Researcher: The target is an S-protein homolog from Linum: MMMMMKRKLVVLAATLLIMAARPSDAFPSTVYIENWMTTDRALSAHCRSRDSDIGEHSLPMGAHLEWSFELDMFDRTLFWCDLAAAGEWLRFDAYKGKDSHKLGSFAHYVVKDDGVYLLDGENEQLKGQWNR

The starting minibinder is: YEERIFRPLEGKSDRERIRYLYRELKRLERAQRAGRGSSARFRRLYRRVRAHYIAARRRYARAQ

Co-folded model of the target and the binder:
Amino acid sequence: MMMMMKRKLVVLAATLLIMAARPSDAFPSTVYIENWMTTDRALSAHCRSRDSDIGEHSLPMGAHLEWSFELDMFDRTLFWCDLAAAGEWLRFDAYKGKDSHKLGSFAHYVVKDDGVYLLDGENEQLKGQWNR
Amino acid sequence: YEERIFRPLEGKSDRERIRYLYRELKRLERAQRAGRGSSARFRRLYRRVRAHYIAARRRYARAQ
């Protein structure tokens, strides 16, 4: 579907534009999670939203999970992820629709030995640390 | 148009590729939000730039 900010304006005007049969050309938002841990252990990742369950995935070292979705026109999208490895766990919010202007269409996470990081150009921002 | 985006990668390090490709991803996102580039061709370009960015980040991480 369309971008959230444009979606809000487009909903008011798009009643008229939808009559023009516009194709679904919007960038879907994508979350991408990679296992960058240095130990040879699988990462369990289970990401969900209120309306979607991405499923539980076991990610060997170097593997990734990705999924794409359309943003809710009311900025209510929330994906949260539960991560587990070697008896440790963490939970973090992987995508919030209200942060879409900062995250853009691509939220790129890597899981390291000490936690999960958001990659943002050259920057790495810690988003969660392993518990226990 | 695609060649304009990828030509500047010639001879660049992975760190430079990451920096450049990230800026290009954000530029394409802004253009889409402004109503420019809502075509299937534009979406394919975005995904291709993203793939190059991810690959460069992986190479850079492995070299560290």

Modeller: All structures and binding effects discussed here are computed predictions, not measurements.

Researcher: The first round gives the binder R15→K and Y22→L in helix 2, and R57→F in helix 3. What happens?

Modeller: Predicted affinity falls sharply. In the parent sequence, the best design so far, R15 and R57 form salt bridges with target E122 and E124 respectively, and Y22 hydrogen-bonds to target D120. Leucine and phenylalanine probably suit this acidic stretch poorly, though the variant cannot be placed reliably.

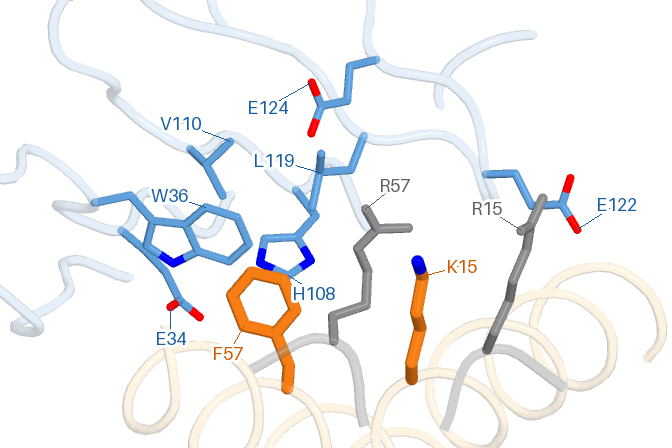
Binder R57→F and R15→K near target L119, E122 and E124, with old side chains gray, new ones orange and target residues blue. Only one of the repeated predictions is pictured each time, with dashes for its possible hydrogen bonds; the text counts only contacts that most of the models share.

Researcher: What about I18→V and E29→K in helix 2, with A40→L in helix 3?

Modeller: A large predicted loss, with no dependable binding geometry. Binder I18 and A40 make little or no contact, whereas E29 lies against target F27, G104 and S105 and hydrogen-bonds to the S105 backbone. That makes the charge reversal the likeliest cause, though it is not isolated.

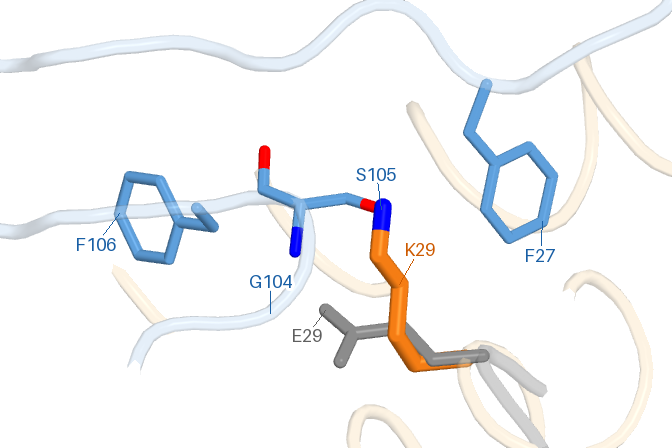
Binder E29→K, overlaid on the parent's pose, beside target F27, G104 and S105.

Researcher: And R19→Q and L25→W in helix 2, plus S39→I in the following loop?

Modeller: They are predicted to weaken binding. Binder W25 and I39 add packing against target F106 and F27 respectively, but Q19 makes a hydrogen bond to target E122 where arginine made a salt bridge. The extra hydrophobic contact may not repay the lost charge pairing.

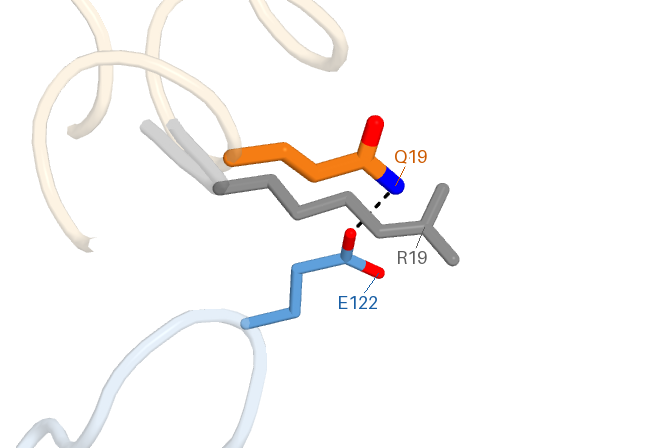
Binder R19→Q beside target E122.

Researcher: How do K26→T and Q32→M in helix 2 fare with R43→H in helix 3?

Modeller: Predicted affinity is about level, so the parent sequence stays. Binder positions 26 and 43 lose hydrogen bonds to the target backbone at L103 and S24, while M32 and H43 still touch target F27. Those bonds may be dispensable, or offset by new ones, including a salt bridge from binder R50 to target E66.

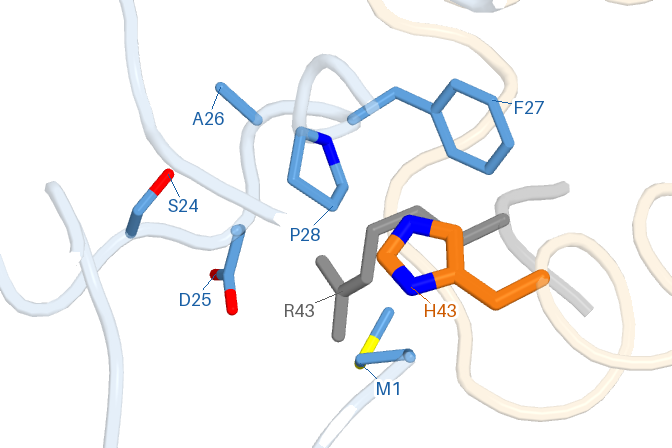
Binder R43→H near target S24 and F27.

Researcher: What does Y46→V do alone, in helix 3?

Modeller: It underperforms in silico. Tyrosine rests against target F27 and S105, while valine makes no lasting contact, and binder R50 stops packing against target T30. Lost contact need not be the cause, however: valine's branching near the backbone also suits helices poorly.

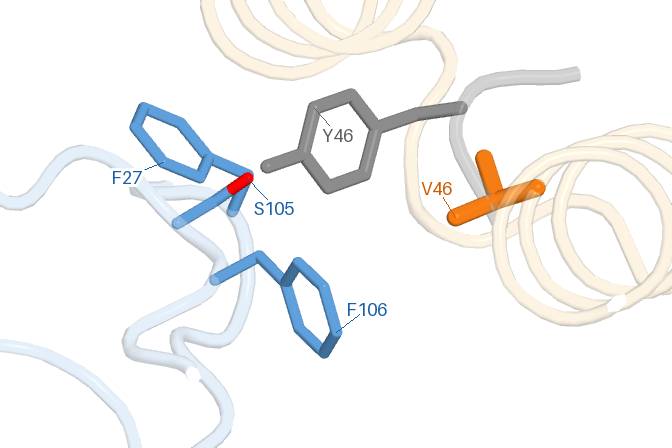
Binder Y46→V near target F27, S105 and F106.

Researcher: And Q32→N alone, in helix 2?

Modeller: Predicted affinity rises, and this becomes the parent sequence. Asparagine keeps glutamine's packing against target A26 and F27 and adds a hydrogen bond to the F27 backbone. The shorter side chain seems to position its amide well for that bond.

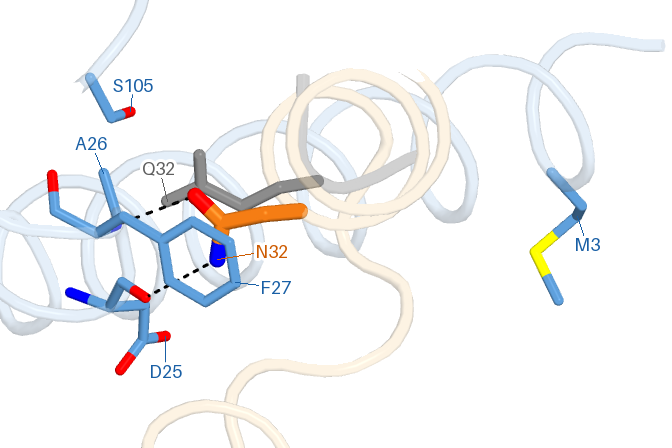
Binder Q32→N beside target A26 and F27.

Researcher: Next come R15→N and N32→F in helix 2, with R50→L in helix 3.

Modeller: The predicted loss is large. The binder gives up its R15 salt bridge to target E122, its N32 bond to the target F27 backbone and its R50 bond to target T30. Binder F32 and L50 still touch target F27 and F106, suggesting that packing alone cannot replace these polar contacts.

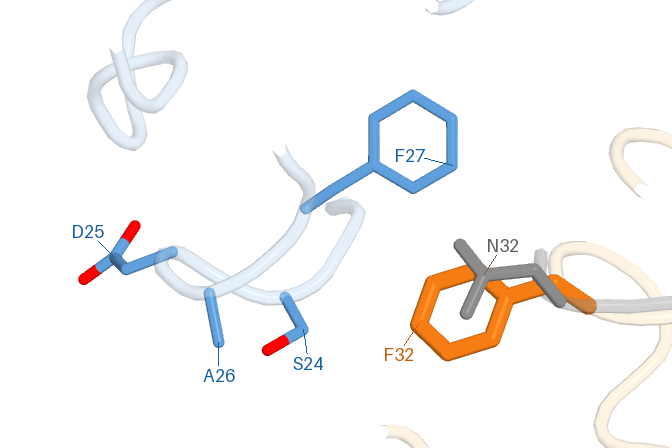
Binder N32→F beside target A26 and F27.

Researcher: What about S38→N in the loop, with Y46→T and R50→W in helix 3?

Modeller: Predicted affinity falls. Binder N38 only grazes target D25, and T46 keeps target F27 but loses S105. Binder W50 spreads across target Y32, F106 and H108 without bonding to T30. Meanwhile, binder Y53 and I54 lose contact with target F106, so the bulky ring may displace its neighbours.

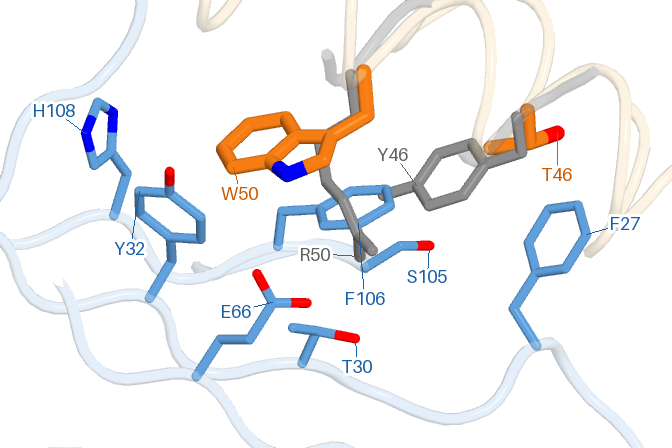
Binder R50→W and Y46→T near target F27, T30, Y32, F106 and H108.

Researcher: How does I54→W do by itself, in helix 3?

Modeller: It is predicted to weaken binding greatly, and no trustworthy complex emerges. Isoleucine fits against the rings of target Y32 and F106, in a space probably too tight for tryptophan.

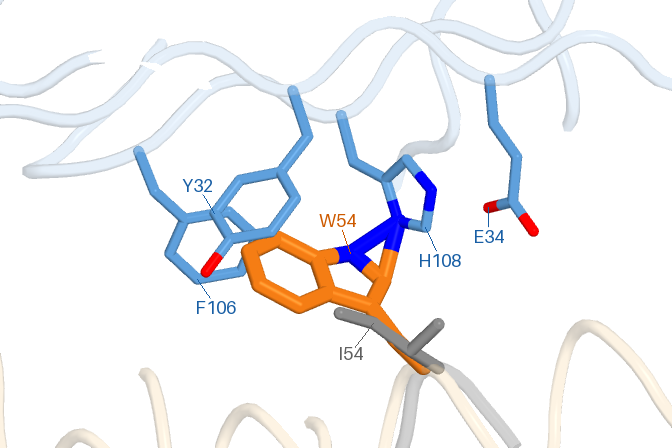
Binder I54→W near target Y32 and F106.

Researcher: And E29→W in helix 2, with R58→N and A61→L in helix 3?

Modeller: That underperforms badly in silico. It replaces binder E29, which bonds to the target S105 backbone, R58, which pairs with target E34, and the small A61 against target W36. Added bulk or lost charge could be responsible, but the variant's placement is too uncertain to tell.

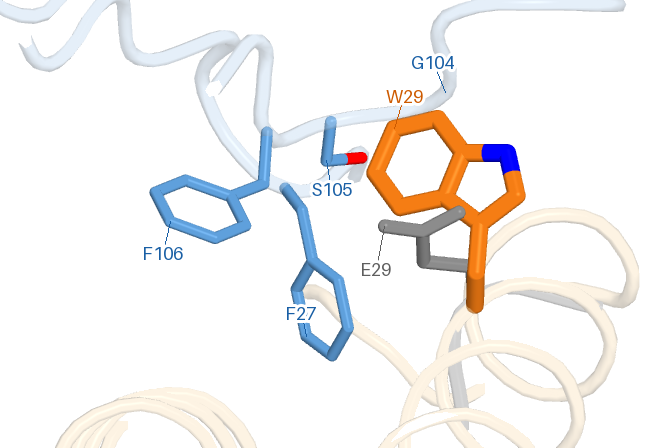
Binder E29→W, overlaid on the parent's pose, near target G104 and S105.

Researcher: What follows from Y22→F in helix 2, with Y46→H and R58→L in helix 3?

Modeller: A steep fall in predicted affinity, without a reliable pose. Binder F22 lacks the hydroxyl for bonding to target D120, L58 cannot form a salt bridge with target E34, and H46 changes the ring facing target F27 and S105. Their separate effects are unresolved.

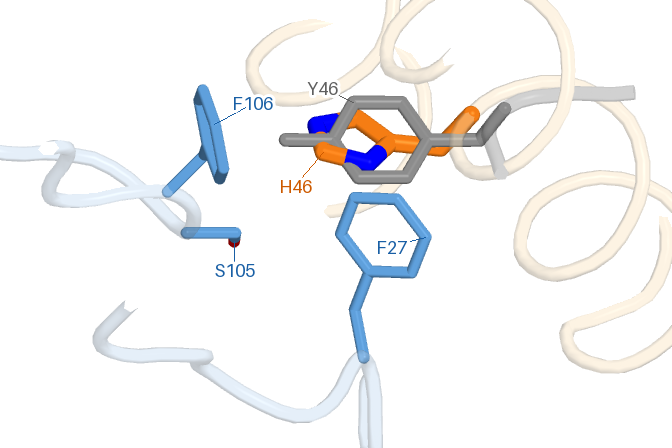
Binder Y46→H near target F27 and S105.

Researcher: Now N32→Q in helix 2, with R44→A and R57→H in helix 3?

Modeller: This outperforms the parent sequence in silico, and all three substitutions carry forward. Binder H57 loses the salt bridge to target E124 but keeps the L119 packing and G121 backbone bond, and adds contact with target H108. Binder I18 also settles against target G121. Restoring Q32 gives up the target F27 backbone bond, and position 44 has no steady contact either way. A compact ring may suit position 57, though alanine could also help by stabilizing the helix.

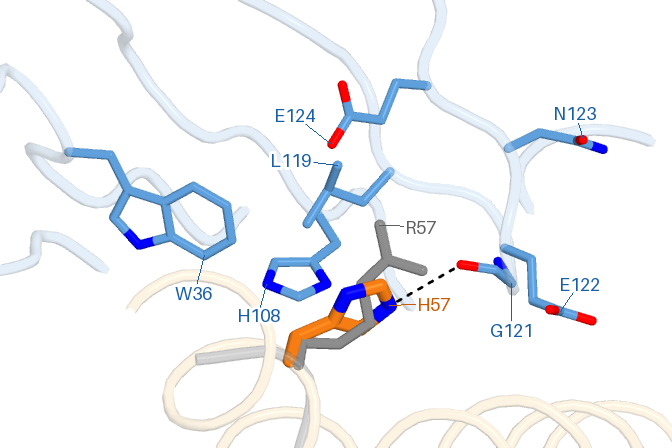
Binder R57→H among target H108, L119, G121 and E124.

Researcher: What about R17→Q in helix 2, with Y46→Q and R47→L in helix 3?

Modeller: They are predicted to strengthen binding and give the new parent sequence. Binder positions 17 and 47 have no steady target contact, and Q46 merely brushes target S105. Elsewhere, binder R33 gains a hydrogen bond to the target S100 backbone, and Y53 reaches target H108. The substituted residues' own contacts do not explain the result, but the ring at 46 appears dispensable here, and glutamine suits a helix better than valine or threonine.

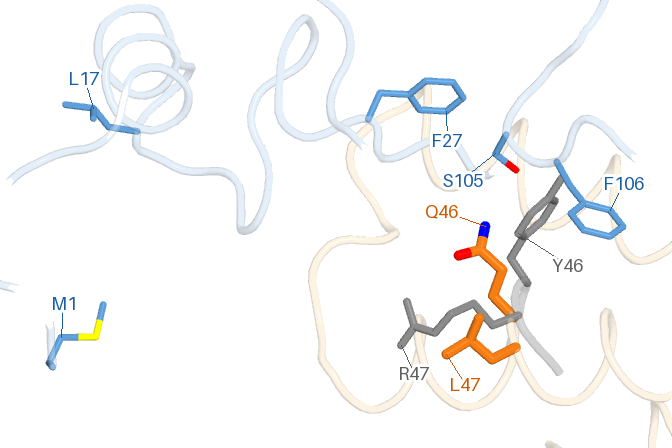
Binder Y46→Q and R47→L with target F27, S105 and F106.

Researcher: And R15→K and R33→Q in helix 2, with A61→I in helix 3?

Modeller: Predicted affinity falls a long way. Binder K15 touches target E122 without the salt bridge, and Q33 loses arginine's hold on target S100 and H101. Binder I61 still meets target W36, but Y53 and H57 come away from target H108. Arginine's reach may matter, as may a small residue at 61.

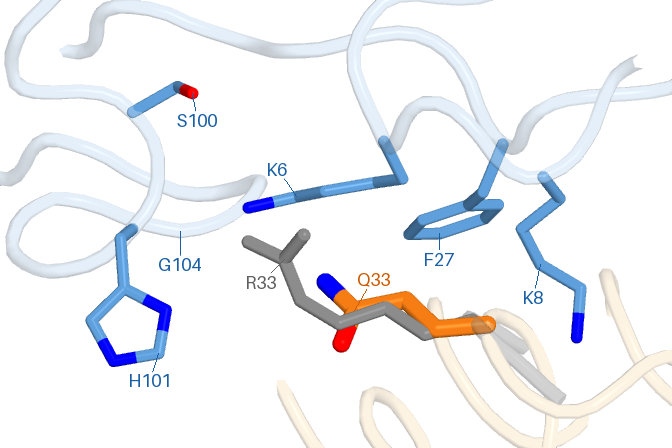
Binder R33→Q near target S100 and H101.

Researcher: How about K26→Q in helix 2, with R50→I and R58→L in helix 3?

Modeller: These bring a heavy predicted loss and no credible pose. Binder K26 only skims the target, but R50 hydrogen-bonds to target T30, and R58 bonds to target Y32 and pairs with E34. Hydrocarbon side chains can do none of that, which plausibly explains the result.

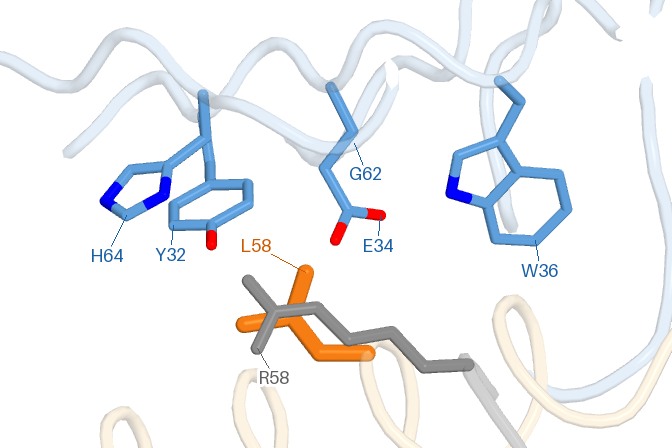
Binder R58→L near target Y32 and E34.

Researcher: What do R19→Q and K26→M in helix 2 do with R50→N in helix 3?

Modeller: They are predicted to weaken binding markedly. Binder Q19 trades the salt bridge with target E122 for a hydrogen bond, M26 makes no stable contact, and N50 loses the bond to target T30. The binder shifts, taking its Y53 and I54 off target F106. New contacts, such as binder L47 with target F106, apparently fail to compensate.

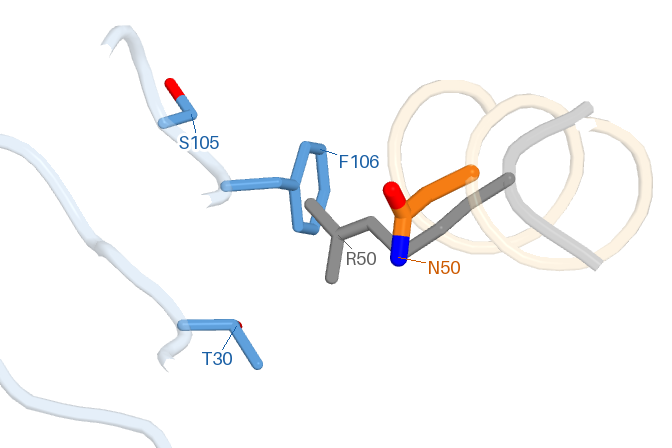
Binder R50→N near target T30 and F106.

Researcher: And R15→N and Y22→W in helix 2, with R58→K in helix 3?

Modeller: The variant underperforms by a wide margin in silico. Binder W22 keeps tyrosine's contacts with target D120 and G121. However, N15 offers target E122 a hydrogen bond instead of a salt bridge, and K58 pairs with target E34 but loses the Y32 bond. Binder R33 also releases the target S100 backbone. These modest changes may add up.

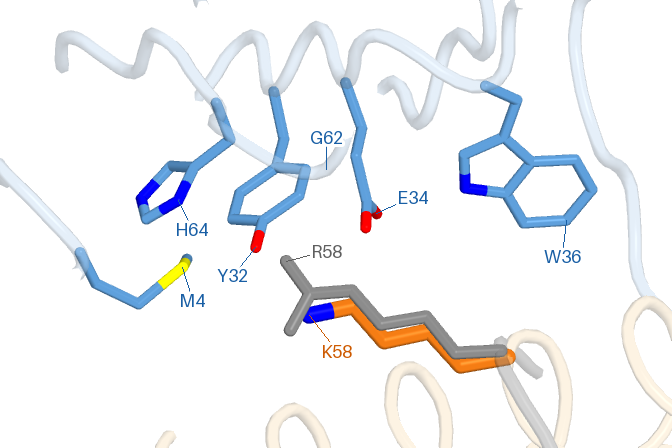
Binder R58→K near target Y32 and E34.

Researcher: Which design is best overall?

Modeller: The one carrying R17→Q, R44→A, Y46→Q, R47→L and R57→H, a large predicted gain over the start, with a confidently modelled interface: YEERIFRPLEGKSDREQIRYLYRELKRLERAQRAGRGSSARFRALQLRVRAHYIAAHRRYARAQ

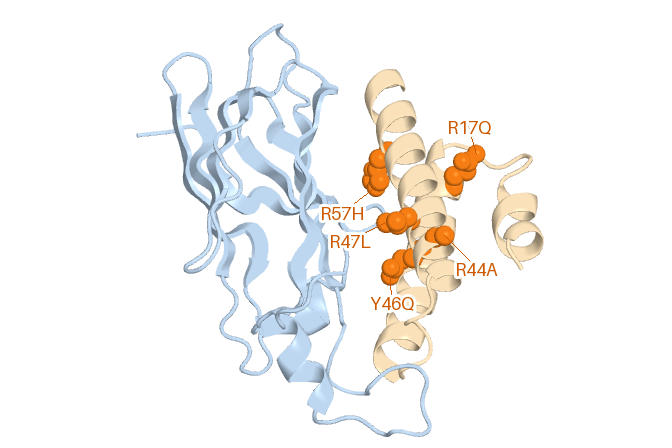
The final complex, with the target pale blue, the binder pale orange and side chains that differ from the start as orange spheres.

Researcher: What does this target want from a binder?

Modeller: On binder helix 2, the predictions favor arginines at 15 and 19 for target E122, tyrosine at 22 for target D120, and E29 and R33 for the target backbone at S105 and S100. On helix 3, they favor R50 for target T30 and R58 for target Y32 and E34. Between these, binder Y53, a moderately sized I54 and H57 cover the target's Y32, F106, H108 and L119 surface, while the small A61 meets target W36.

They disfavor tryptophan at binder position 54 and valine at 46, each seen alone. They also argue against replacing those contacting arginines, even with lysine, or putting positive charge or bulk at 29, although those lessons come from combined substitutions and are less certain for any single position.